The target is an AlpA family phage regulatory protein from Alteromonadales.

Target sequence: MRQQFTPPTPEQRKKILEAAEESERLVRNPEREKITALSRSQSWRLERAGVHPKATRLGYRFTAWLLSDLLWFVSQFQTLPTPSSHRGEHD

Starting nanobody, numbered sequentially along the chain: EVQLVESGGGLVQAGGSLRLFCAASGFTISDYHVAWLRQAPGKRREWVALILSDGDTIYADSVKDRFTISRDNAKNTVSLQMNSLKPEDTAIYFCARLEGSLFDLWGQGTQVTVSS

The two are predicted to dock like this:
Amino acid sequence: MRQQFTPPTPEQRKKILEAAEESERLVRNPEREKITALSRSQSWRLERAGVHPKATRLGYRFTAWLLSDLLWFVSQFQTLPTPSSHRGEHD
Amino acid sequence: EVQLVESGGGLVQAGGSLRLFCAASGFTISDYHVAWLRQAPGKRREWVALILSDGDTIYADSVKDRFTISRDNAKNTVSLQMNSLKPEDTAIYFCARLEGSLFDLWGQGTQVTVSS
């Protein structure tokens, strides 16, 4: 069974950034740890397992993550997948 | 028919221990990542522990060194050993299967109540 991180759509990225009052940016590891509460080794193991967003490589010696990917990842672990039953919404 | 069924919840005094079980039917549990999550009254559901298909384990900081997630492939179960329980561990505990980064199968939950 192959498992891969499911990134947010462009519209979901826009909404999650707006809710956080942030613009899209690259996040380096010290801040990633604060956002996700995962150590670097934990994030690497989850990335290989398809659970954590993949790091972005920009030039040499630069590893970072999109803020919207990290916020989306965190939202999946804190609130989803408990579907809302009002208005008949289901995920 | 795939399903997860939790068991082992109950009432325990602070400092005590409980072991929760999550039984899978209709699929092989070792093919998936499986997590324990919990939801306390009035709070959002939060991740507690995760066991990856390869057997690696990851814990939330709030339970590290007190809880142990493990898997028994022969019985097709995942368990959560909970030691040194505190009143703030009181919650409904759920096991859930990950398909990629999304939880696609949930158990019904089992109540754990830790009295002071």
């Amino acid at each position: 069974m192959r498992q891969q991180f499911t990134p947010p759509t462009p519209e979901q990225r826009k909404k999650i950034l707006e809710a956080a009052e942030e613009s899209e940016r690259l996040v380096r590891n010290p801040e990633r740890e604060k956002i996700t509460a995962l150590s670097r080794s934990q994030s690497w193991r989850l990335e290989r397992a398809g659970v954590h967003p993949k790091a972005t490589r920009l030039g040499y010696r630069f590893t970072a993550w999109l803020l919207s990917d990290l916020l989306w990842f965190v939202s999946q672990f804190q609130t989803l997948p408990t579907p809302s039953s009002h208005r008949g919404e289901h995920d | 028919e795939v399903q997860l069924v939790e068991s082992g919840g109950g009432l325990v005094q602070a400092g005590g221990s409980l072991r929760l079980f999550c039984a899978a039917s209709g699929f092989t549990i070792s093919d998936y990542h499986v997590a324990w999550l919990r939801q306390a009254p009035g709070k959002r559901r939060e991740w507690v522990a995760l066991i990856l298909s390869d057997g690696d384990t990851i814990y939330a900081d709030s339970v590290k060194d007190r809880f142990t997630i493990s898997r028994d492939n022969a019985k097709n179960t995942v368990s959560l050993q909970m030691n040194s329980l505190k009143p703030e561990d009181t919650a409904i505990y759920f096991c859930a299967r990950l398909e990629g980064s999304l939880f696609d199968l949930w158990g019904q939950g089992t109540q754990v109540t830790v009295s002071s």

Every structure here, and every verdict on whether a substitution strengthens, weakens or preserves binding, is computed rather than measured.

## Round 1: Glu99Asp

With Glu99Asp in place, the target is predicted to be engaged better than by the starting design. In the binder's CDR3, Glu99 only grazes target Met1 and Gln3. Aspartate keeps the negative charge on a side chain one methylene shorter, and it packs against Gln3.

The pose shifts too. Binder Leu98 reaches target Phe77, while binder Ser101 packs against target Phe73 and forms a backbone-to-backbone hydrogen bond with Phe77. In exchange, binder His33 stops packing against target Ala49, and binder Gly100 and Ser101 lose hydrogen bonds to target Gln3 and Thr6, respectively. The benefit may come from reseating the whole loop. This variant becomes the running best.

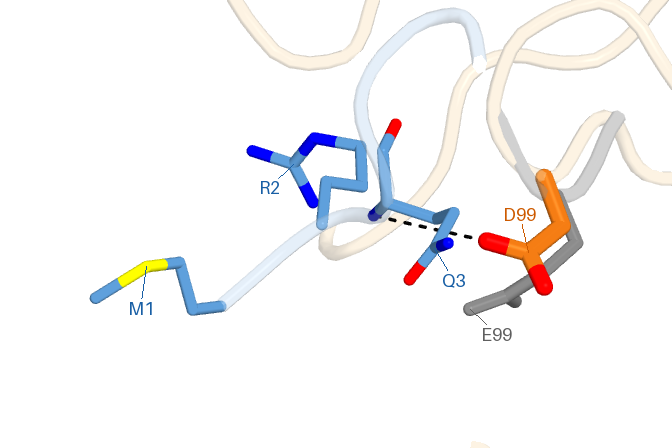
Glu99Asp near target Met1, Arg2 and Gln3, with the old side chain gray, the new one orange and target residues blue. Each close-up shows one of several predicted models, with close polar atoms joined by dashes; the text follows the consensus of the predictions, so the two can differ.

## Round 2: Asp99His

Under Asp99His, the interface is expected to become weaker. A small acid lying against target Gln3 gives way to a larger, mostly neutral ring. The variant cannot be placed reliably on the target, so the effects of size and charge cannot be separated. Asp99 stays.

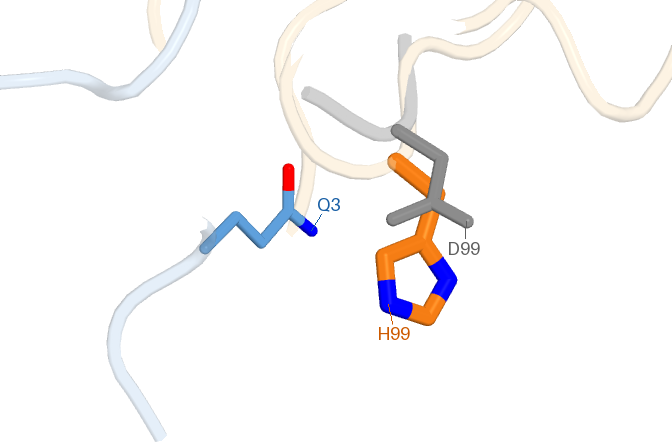
Asp99His beside target Gln3.

## Round 3: Gly100Met

Predicted binding under Gly100Met is severely impaired. Gly100, in CDR3, lightly brushes target Gln3, Gln4, Phe5, Gly50 and Val51. The methionine variant has no dependable pose, but a long side chain may crowd this spot, or the loop may need backbone angles that glycine adopts most easily. Gly100 is kept.

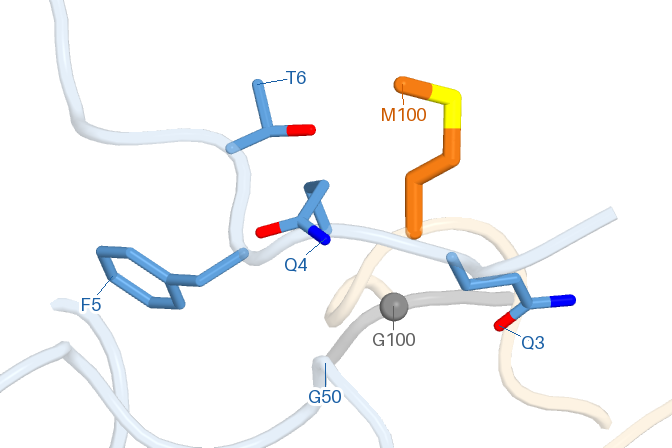
Gly100Met among target Gln3, Gln4, Phe5, Thr6 and Gly50.

## Round 4: Leu98Ile

Against the running best, Leu98Ile is predicted to be far weaker. Leu98 in CDR3 makes hydrophobic contact with target Val51 and Phe77. Isoleucine is the same size but branches next to the backbone, which suggests that shape matters here, although the variant's placement is too uncertain to confirm it. Leucine remains.

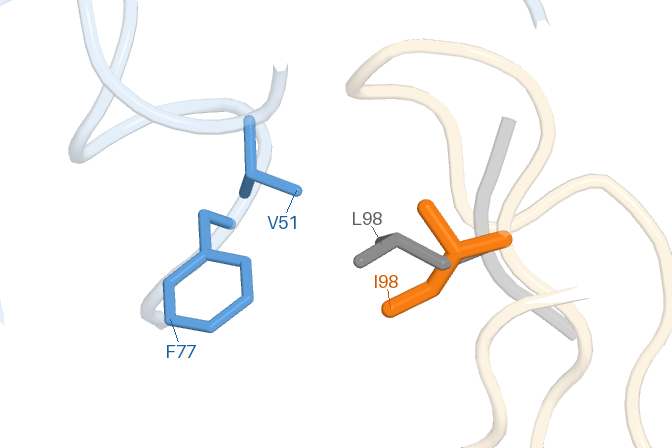
Leu98Ile laid onto the earlier design's pose, with target Val51 and Phe77.

## Round 5: Asp31Asn

The Asp31Asn variant shows a large loss in computed affinity. The substitution removes a negative charge from CDR1 with little change in size. Asp31 has no consistent contact with the target, and the variant yields no trustworthy pose, so the contacts do not explain the loss. Asp31 is retained.

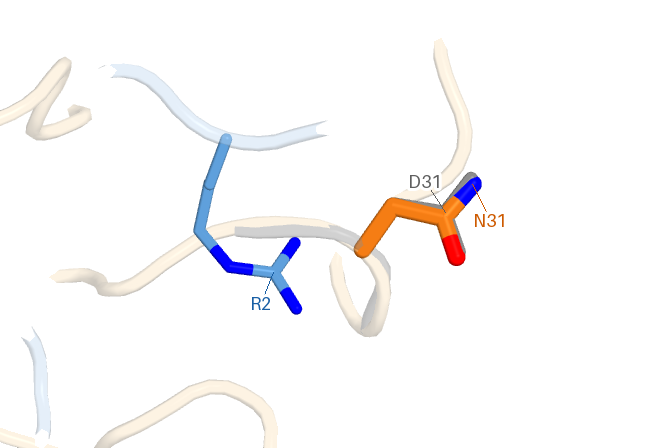
Asp31Asn laid onto the earlier design's pose, with target Arg2.

## Round 6: Tyr32Trp

With Tyr32Trp in place, the modelled binder engages the target better than the running best does. Tyr32 in CDR1 has no stable partner, whereas tryptophan packs against target Met1 and Arg2. Its broader ring system plausibly reaches the target's N-terminus and offers a flat surface to these long side chains. Trp32 is carried forward with Asp99.

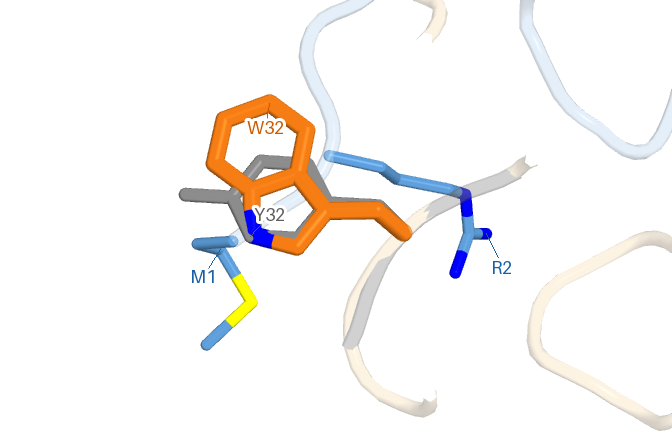
Tyr32Trp with target Met1 and Arg2, the old binder laid onto the new pose.

## Round 7: Asp99Trp

Under Asp99Trp, the interface is predicted to weaken. Where aspartate rests against target Gln3, tryptophan packs against both Arg2 and Gln3 and hydrogen-bonds to the latter. However, binder Trp32 loses its own contact with Arg2, so the two rings may compete for one partner. A residue can gain contacts while the design loses ground, and Asp99 stays.

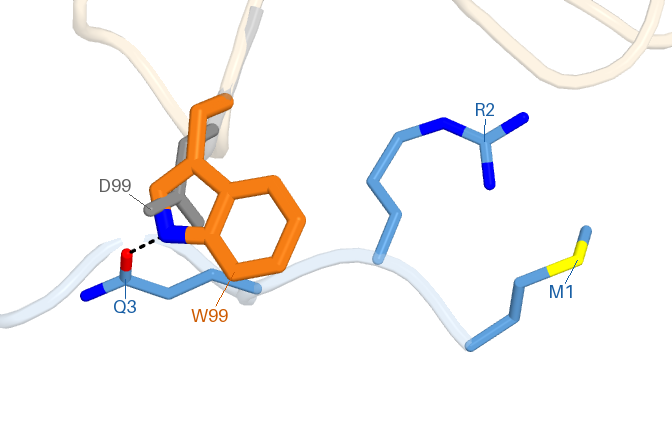
Asp99Trp beside target Met1, Arg2 and Gln3.

## Round 8: Trp32Asp

Binding under Trp32Asp is predicted to be roughly preserved. This CDR1 position trades packing against target Met1 and Arg2 for a salt bridge with Arg2. Arginine offers both a surface to lie against and a positive charge to pair with, and here the alternatives appear to be worth about the same. With no clear gain, the running best keeps Trp32.

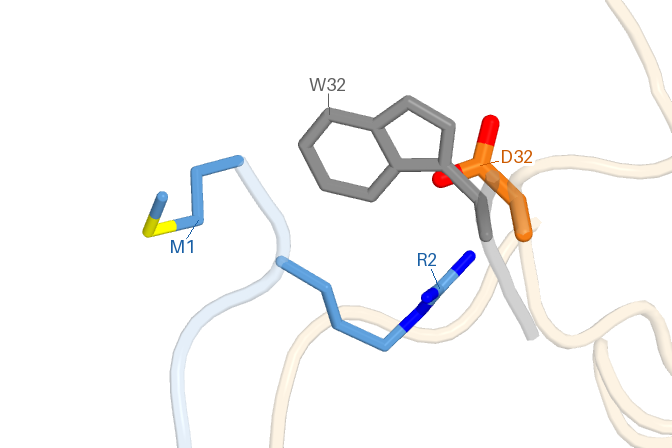
Trp32Asp beside target Met1 and Arg2.

## Round 9: Leu50Phe

Compared with the running best, Leu50Phe is computed to bind far more strongly. Leu50 in CDR2 only skims Leu46, on a target helix, while phenylalanine packs against it, probably filling hydrophobic space that leucine leaves open.

The pose also moves. Binder His33 gains packing against target Met1 and Val51, and the binder's framework Leu37 meets target Phe77. Packing is lost between binder Trp32 and target Arg2, and between binder Leu98 and Phe77. Binder Asp99 leaves target Gln3 and now lies against Met1 and Arg2, forming a salt bridge with the arginine. The gain may therefore reflect this rearrangement as well as the ring itself. Phe50 joins Trp32 and Asp99 in the running best.

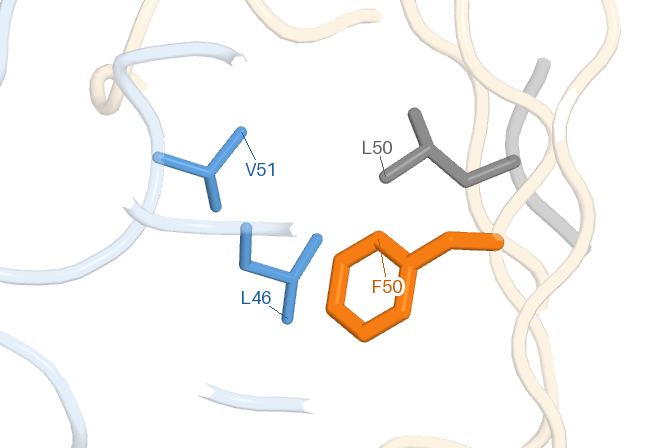
Leu50Phe with target Leu46 and Val51.

## Round 10: Asp56Gly

For Asp56Gly, the prediction is a loss in affinity. Asp56 in CDR2 forms a salt bridge with Arg45 on a target helix. Glycine has no side chain to pair with that charge and makes only faint contact. The missing salt bridge is the simplest explanation, and Asp56 is kept.

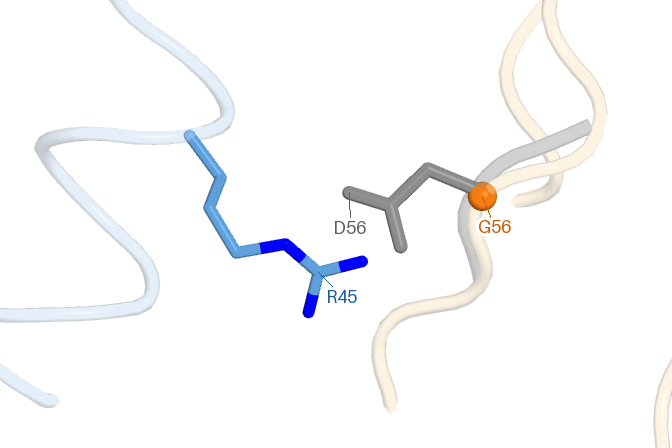
Asp56Gly beside target Arg45.

## Round 11: Asp99Val

With Asp99Val in place, predicted engagement is far worse than for the running best. Asp99 packs against target Met1 and Arg2, pairs with the arginine's charge and hydrogen-bonds to its backbone. Valine's nonpolar side chain can make neither polar interaction and merely brushes target Gln3 and Thr6. Binder His33 also loses Met1, and new contacts, such as binder Leu102 against target Gln76, apparently fail to compensate. Valine is not adopted.

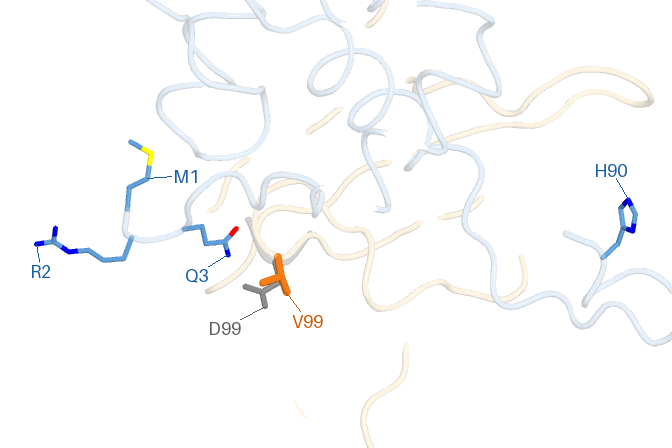
Asp99Val with target Met1, Arg2, Gln3 and His90.

## Round 12: Ile58Phe

Under Ile58Phe, the modelled interface becomes weaker. Either side chain at this CDR2 position packs against target Gln42, Arg45 and Leu46, so the ring finds no new partner. Meanwhile, binder Leu52 loses its packing against target Ala49. Extra bulk at an already occupied site may disturb a neighbour, and Ile58 remains.

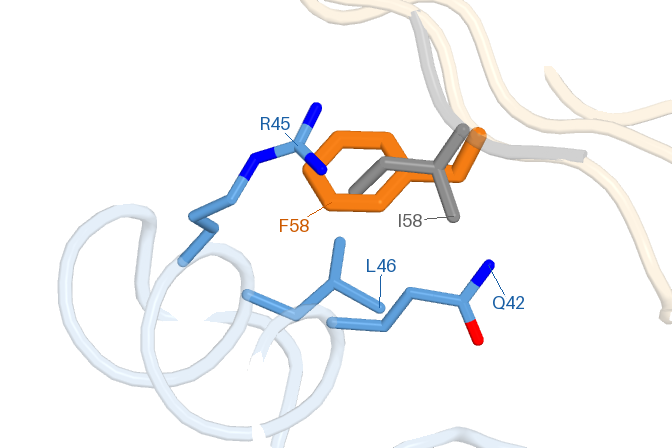
Ile58Phe with target Gln42, Arg45 and Leu46.

## Round 13: Asp31Glu

Computed binding under Asp31Glu is essentially preserved. The longer acid, like the shorter one, only grazes target Met1. Binder Leu52 picks up contact with target Leu46, without a clear benefit. The result fits a CDR1 position at the edge of the interface, and the running best is unchanged.

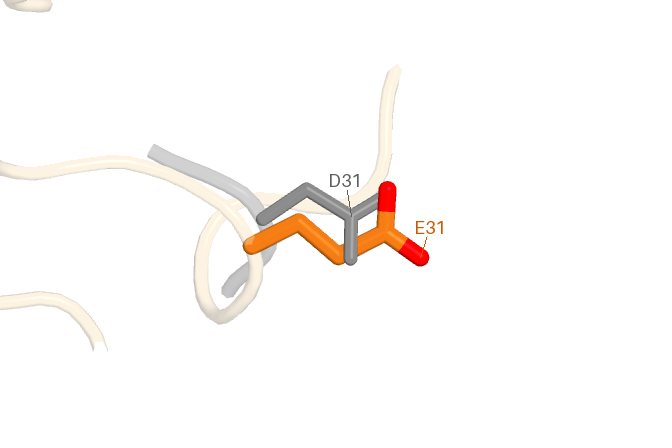
Asp31Glu, with no target residue near enough to draw.

## Round 14: Gly100Val

Set against the running best, Gly100Val is expected to be far weaker. Glycine now sits lightly beside target Met1, Arg2, Gly50 and Val51. Valine packs against target Gln3, Gln4 and Gly50, but binder Trp32 and His33 both lose Met1, and binder Asp99 loses its hydrogen bond to the Arg2 backbone. Together with the methionine result, this suggests that a bulky side chain here upsets the loop's fit. Gly100 stays.

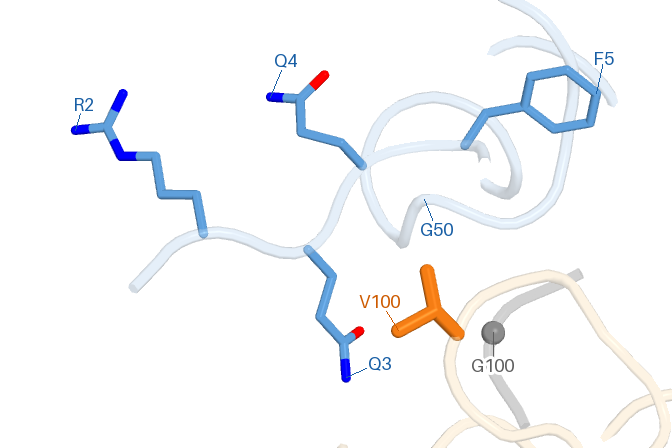
Gly100Val among target Arg2, Gln3, Gln4, Phe5 and Gly50.

## Round 15: Asp99Tyr

The Asp99Tyr variant has a large loss in predicted affinity. Tyrosine gives up the aspartate's salt bridge and hydrogen bond to target Arg2 and finds no lasting contact of its own. Binder Trp32 and His33 come away from target Met1, and binder Leu98 from target Val51, although binder Leu102 gains target Gln76. The large neutral ring seems to unsettle both CDR1 and CDR3, and it is not kept.

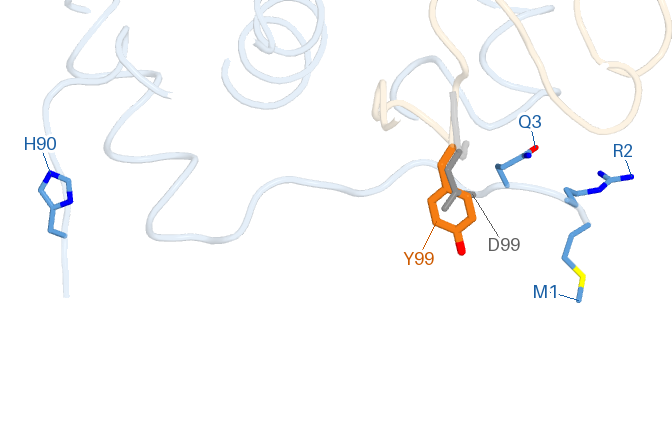
Asp99Tyr with target Met1, Arg2, Gln3 and His90.

## Round 16: Phe50Met

With Phe50Met in place, the target is predicted to be held far less well than by the running best. Methionine still packs against target Leu46, but the pose changes. Binder His33 loses target Met1, and binder Trp47 and Asp99 lose hydrogen bonds to the backbones of target Thr36 and Arg2, respectively. Binder Asp31 gains a backbone hydrogen bond to Arg2, and binder Leu102 meets target Gln76. Since leucine also does much worse here, the rigid aromatic ring may help set the binder's orientation. Phe50 is retained.

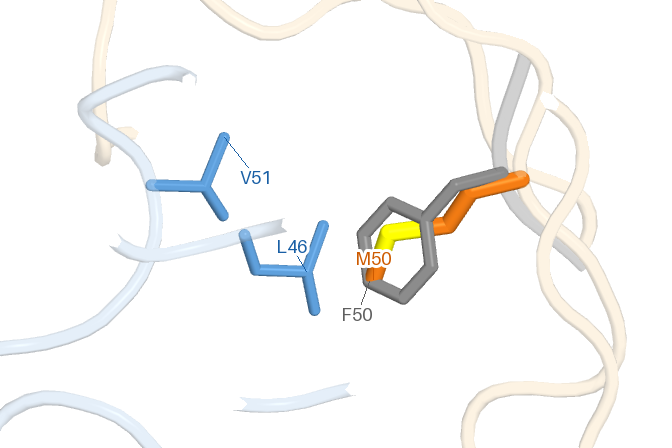
Phe50Met with target Leu46 and Val51.

## Round 17: Asp99Thr

Under Asp99Thr, the interface is expected to become much weaker. Threonine is polar and close to aspartate in size, but it is uncharged and branches beside the backbone. The interactions with target Met1 and Arg2 give way to a glancing contact with target Gln3, and binder His33 loses Met1. A hydroxyl appears to be a poor replacement for the carboxylate, so Asp99 stays.

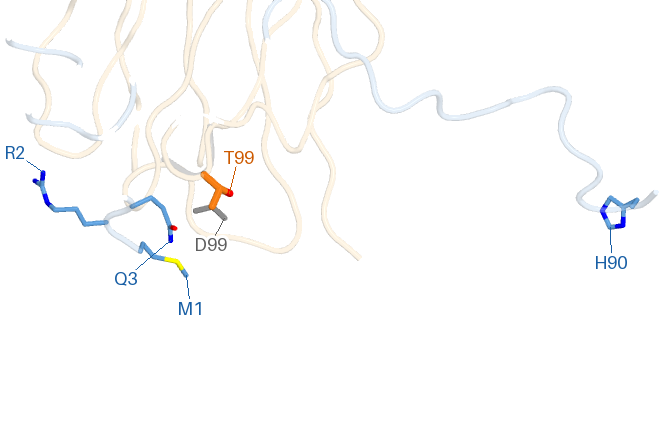
Asp99Thr with target Met1, Arg2, Gln3 and His90.

## Round 18: Asp31Thr

Binding under Asp31Thr is modelled as about the same. Threonine, like aspartate, hardly reaches target Met1, and binder Leu52 again gains target Leu46. The running best thus seems not to need a charge at this CDR1 position, which cautions against blaming charge alone for the asparagine result in an earlier design. Asp31 is left in place.

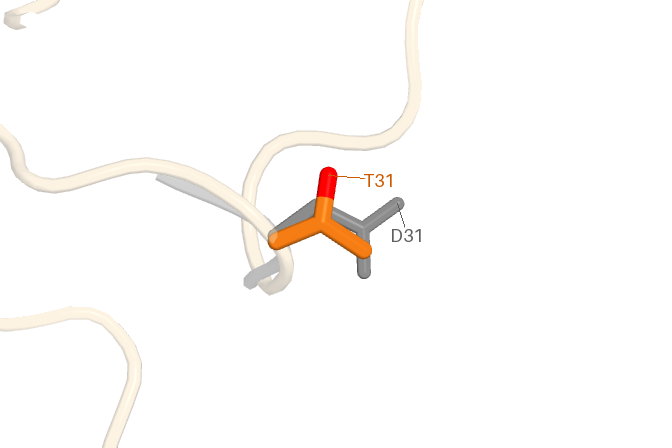
Asp31Thr, with no target residue close enough to show.

## Round 19: Asp99Ser

Relative to the running best, Asp99Ser is predicted to be weaker. Serine loses the hold on target Met1 and Arg2 and only skims target Gln3. Binder Trp32 and His33 lose Met1, and His33 also loses target Val51, while binder Gly100 and Leu102 gain contacts with target Gln3 and Gln76, respectively. The penalty is smaller than for valine or threonine, perhaps because an unbranched residue is easier for the loop to accommodate. Aspartate is kept.

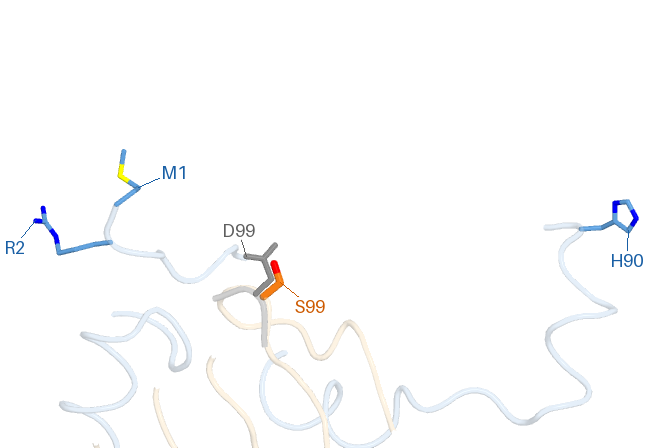
Asp99Ser with target Met1, Arg2 and His90.

## What the predictions favor

The best design overall carries Tyr32Trp, Leu50Phe and Glu99Asp. It is predicted to bind far better than the starting nanobody, and its interface is modelled with confidence.

Final sequence: EVQLVESGGGLVQAGGSLRLFCAASGFTISDWHVAWLRQAPGKRREWVAFILSDGDTIYADSVKDRFTISRDNAKNTVSLQMNSLKPEDTAIYFCARLDGSLFDLWGQGTQVTVSS

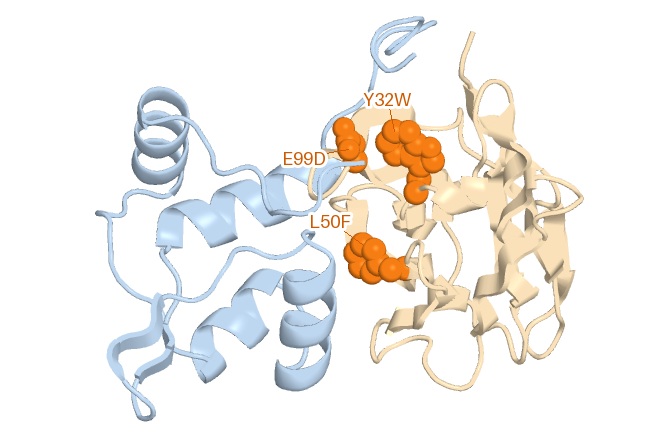
The whole final complex, with the target pale blue, the binder pale orange and the side chains that differ from the start as orange spheres.

At the target's N-terminus, the predictions favor a short acid at binder position 99, paired with target Arg2. Aspartate outperforms every alternative tried, including the longer glutamate. Binder position 32 benefits from a side chain that reaches this segment: tryptophan does so by packing, and aspartate does about as well by charge in the design that still has Leu50.

Along the helical face bearing target Gln42, Arg45 and Leu46, the predictions favor an aromatic ring at binder position 50, an acid at 56 and isoleucine over the bulkier phenylalanine at 58. In CDR3, they favor leucine at 98, against target Val51, and glycine at 100. Binder Leu37, Arg45, Trp47, Phe103 and Trp106 gather around target Phe77, though no substitution tests their importance.

The changes to avoid, on these predictions, are removing the acids that pair with target Arg2 and Arg45, adding bulk at binder positions 58 or 100, and replacing the ring at 50 with a flexible chain. Even conservative substitutions such as Leu98Ile and Asp31Asn can be costly, and a new contact is worth little if it displaces those its neighbours already make.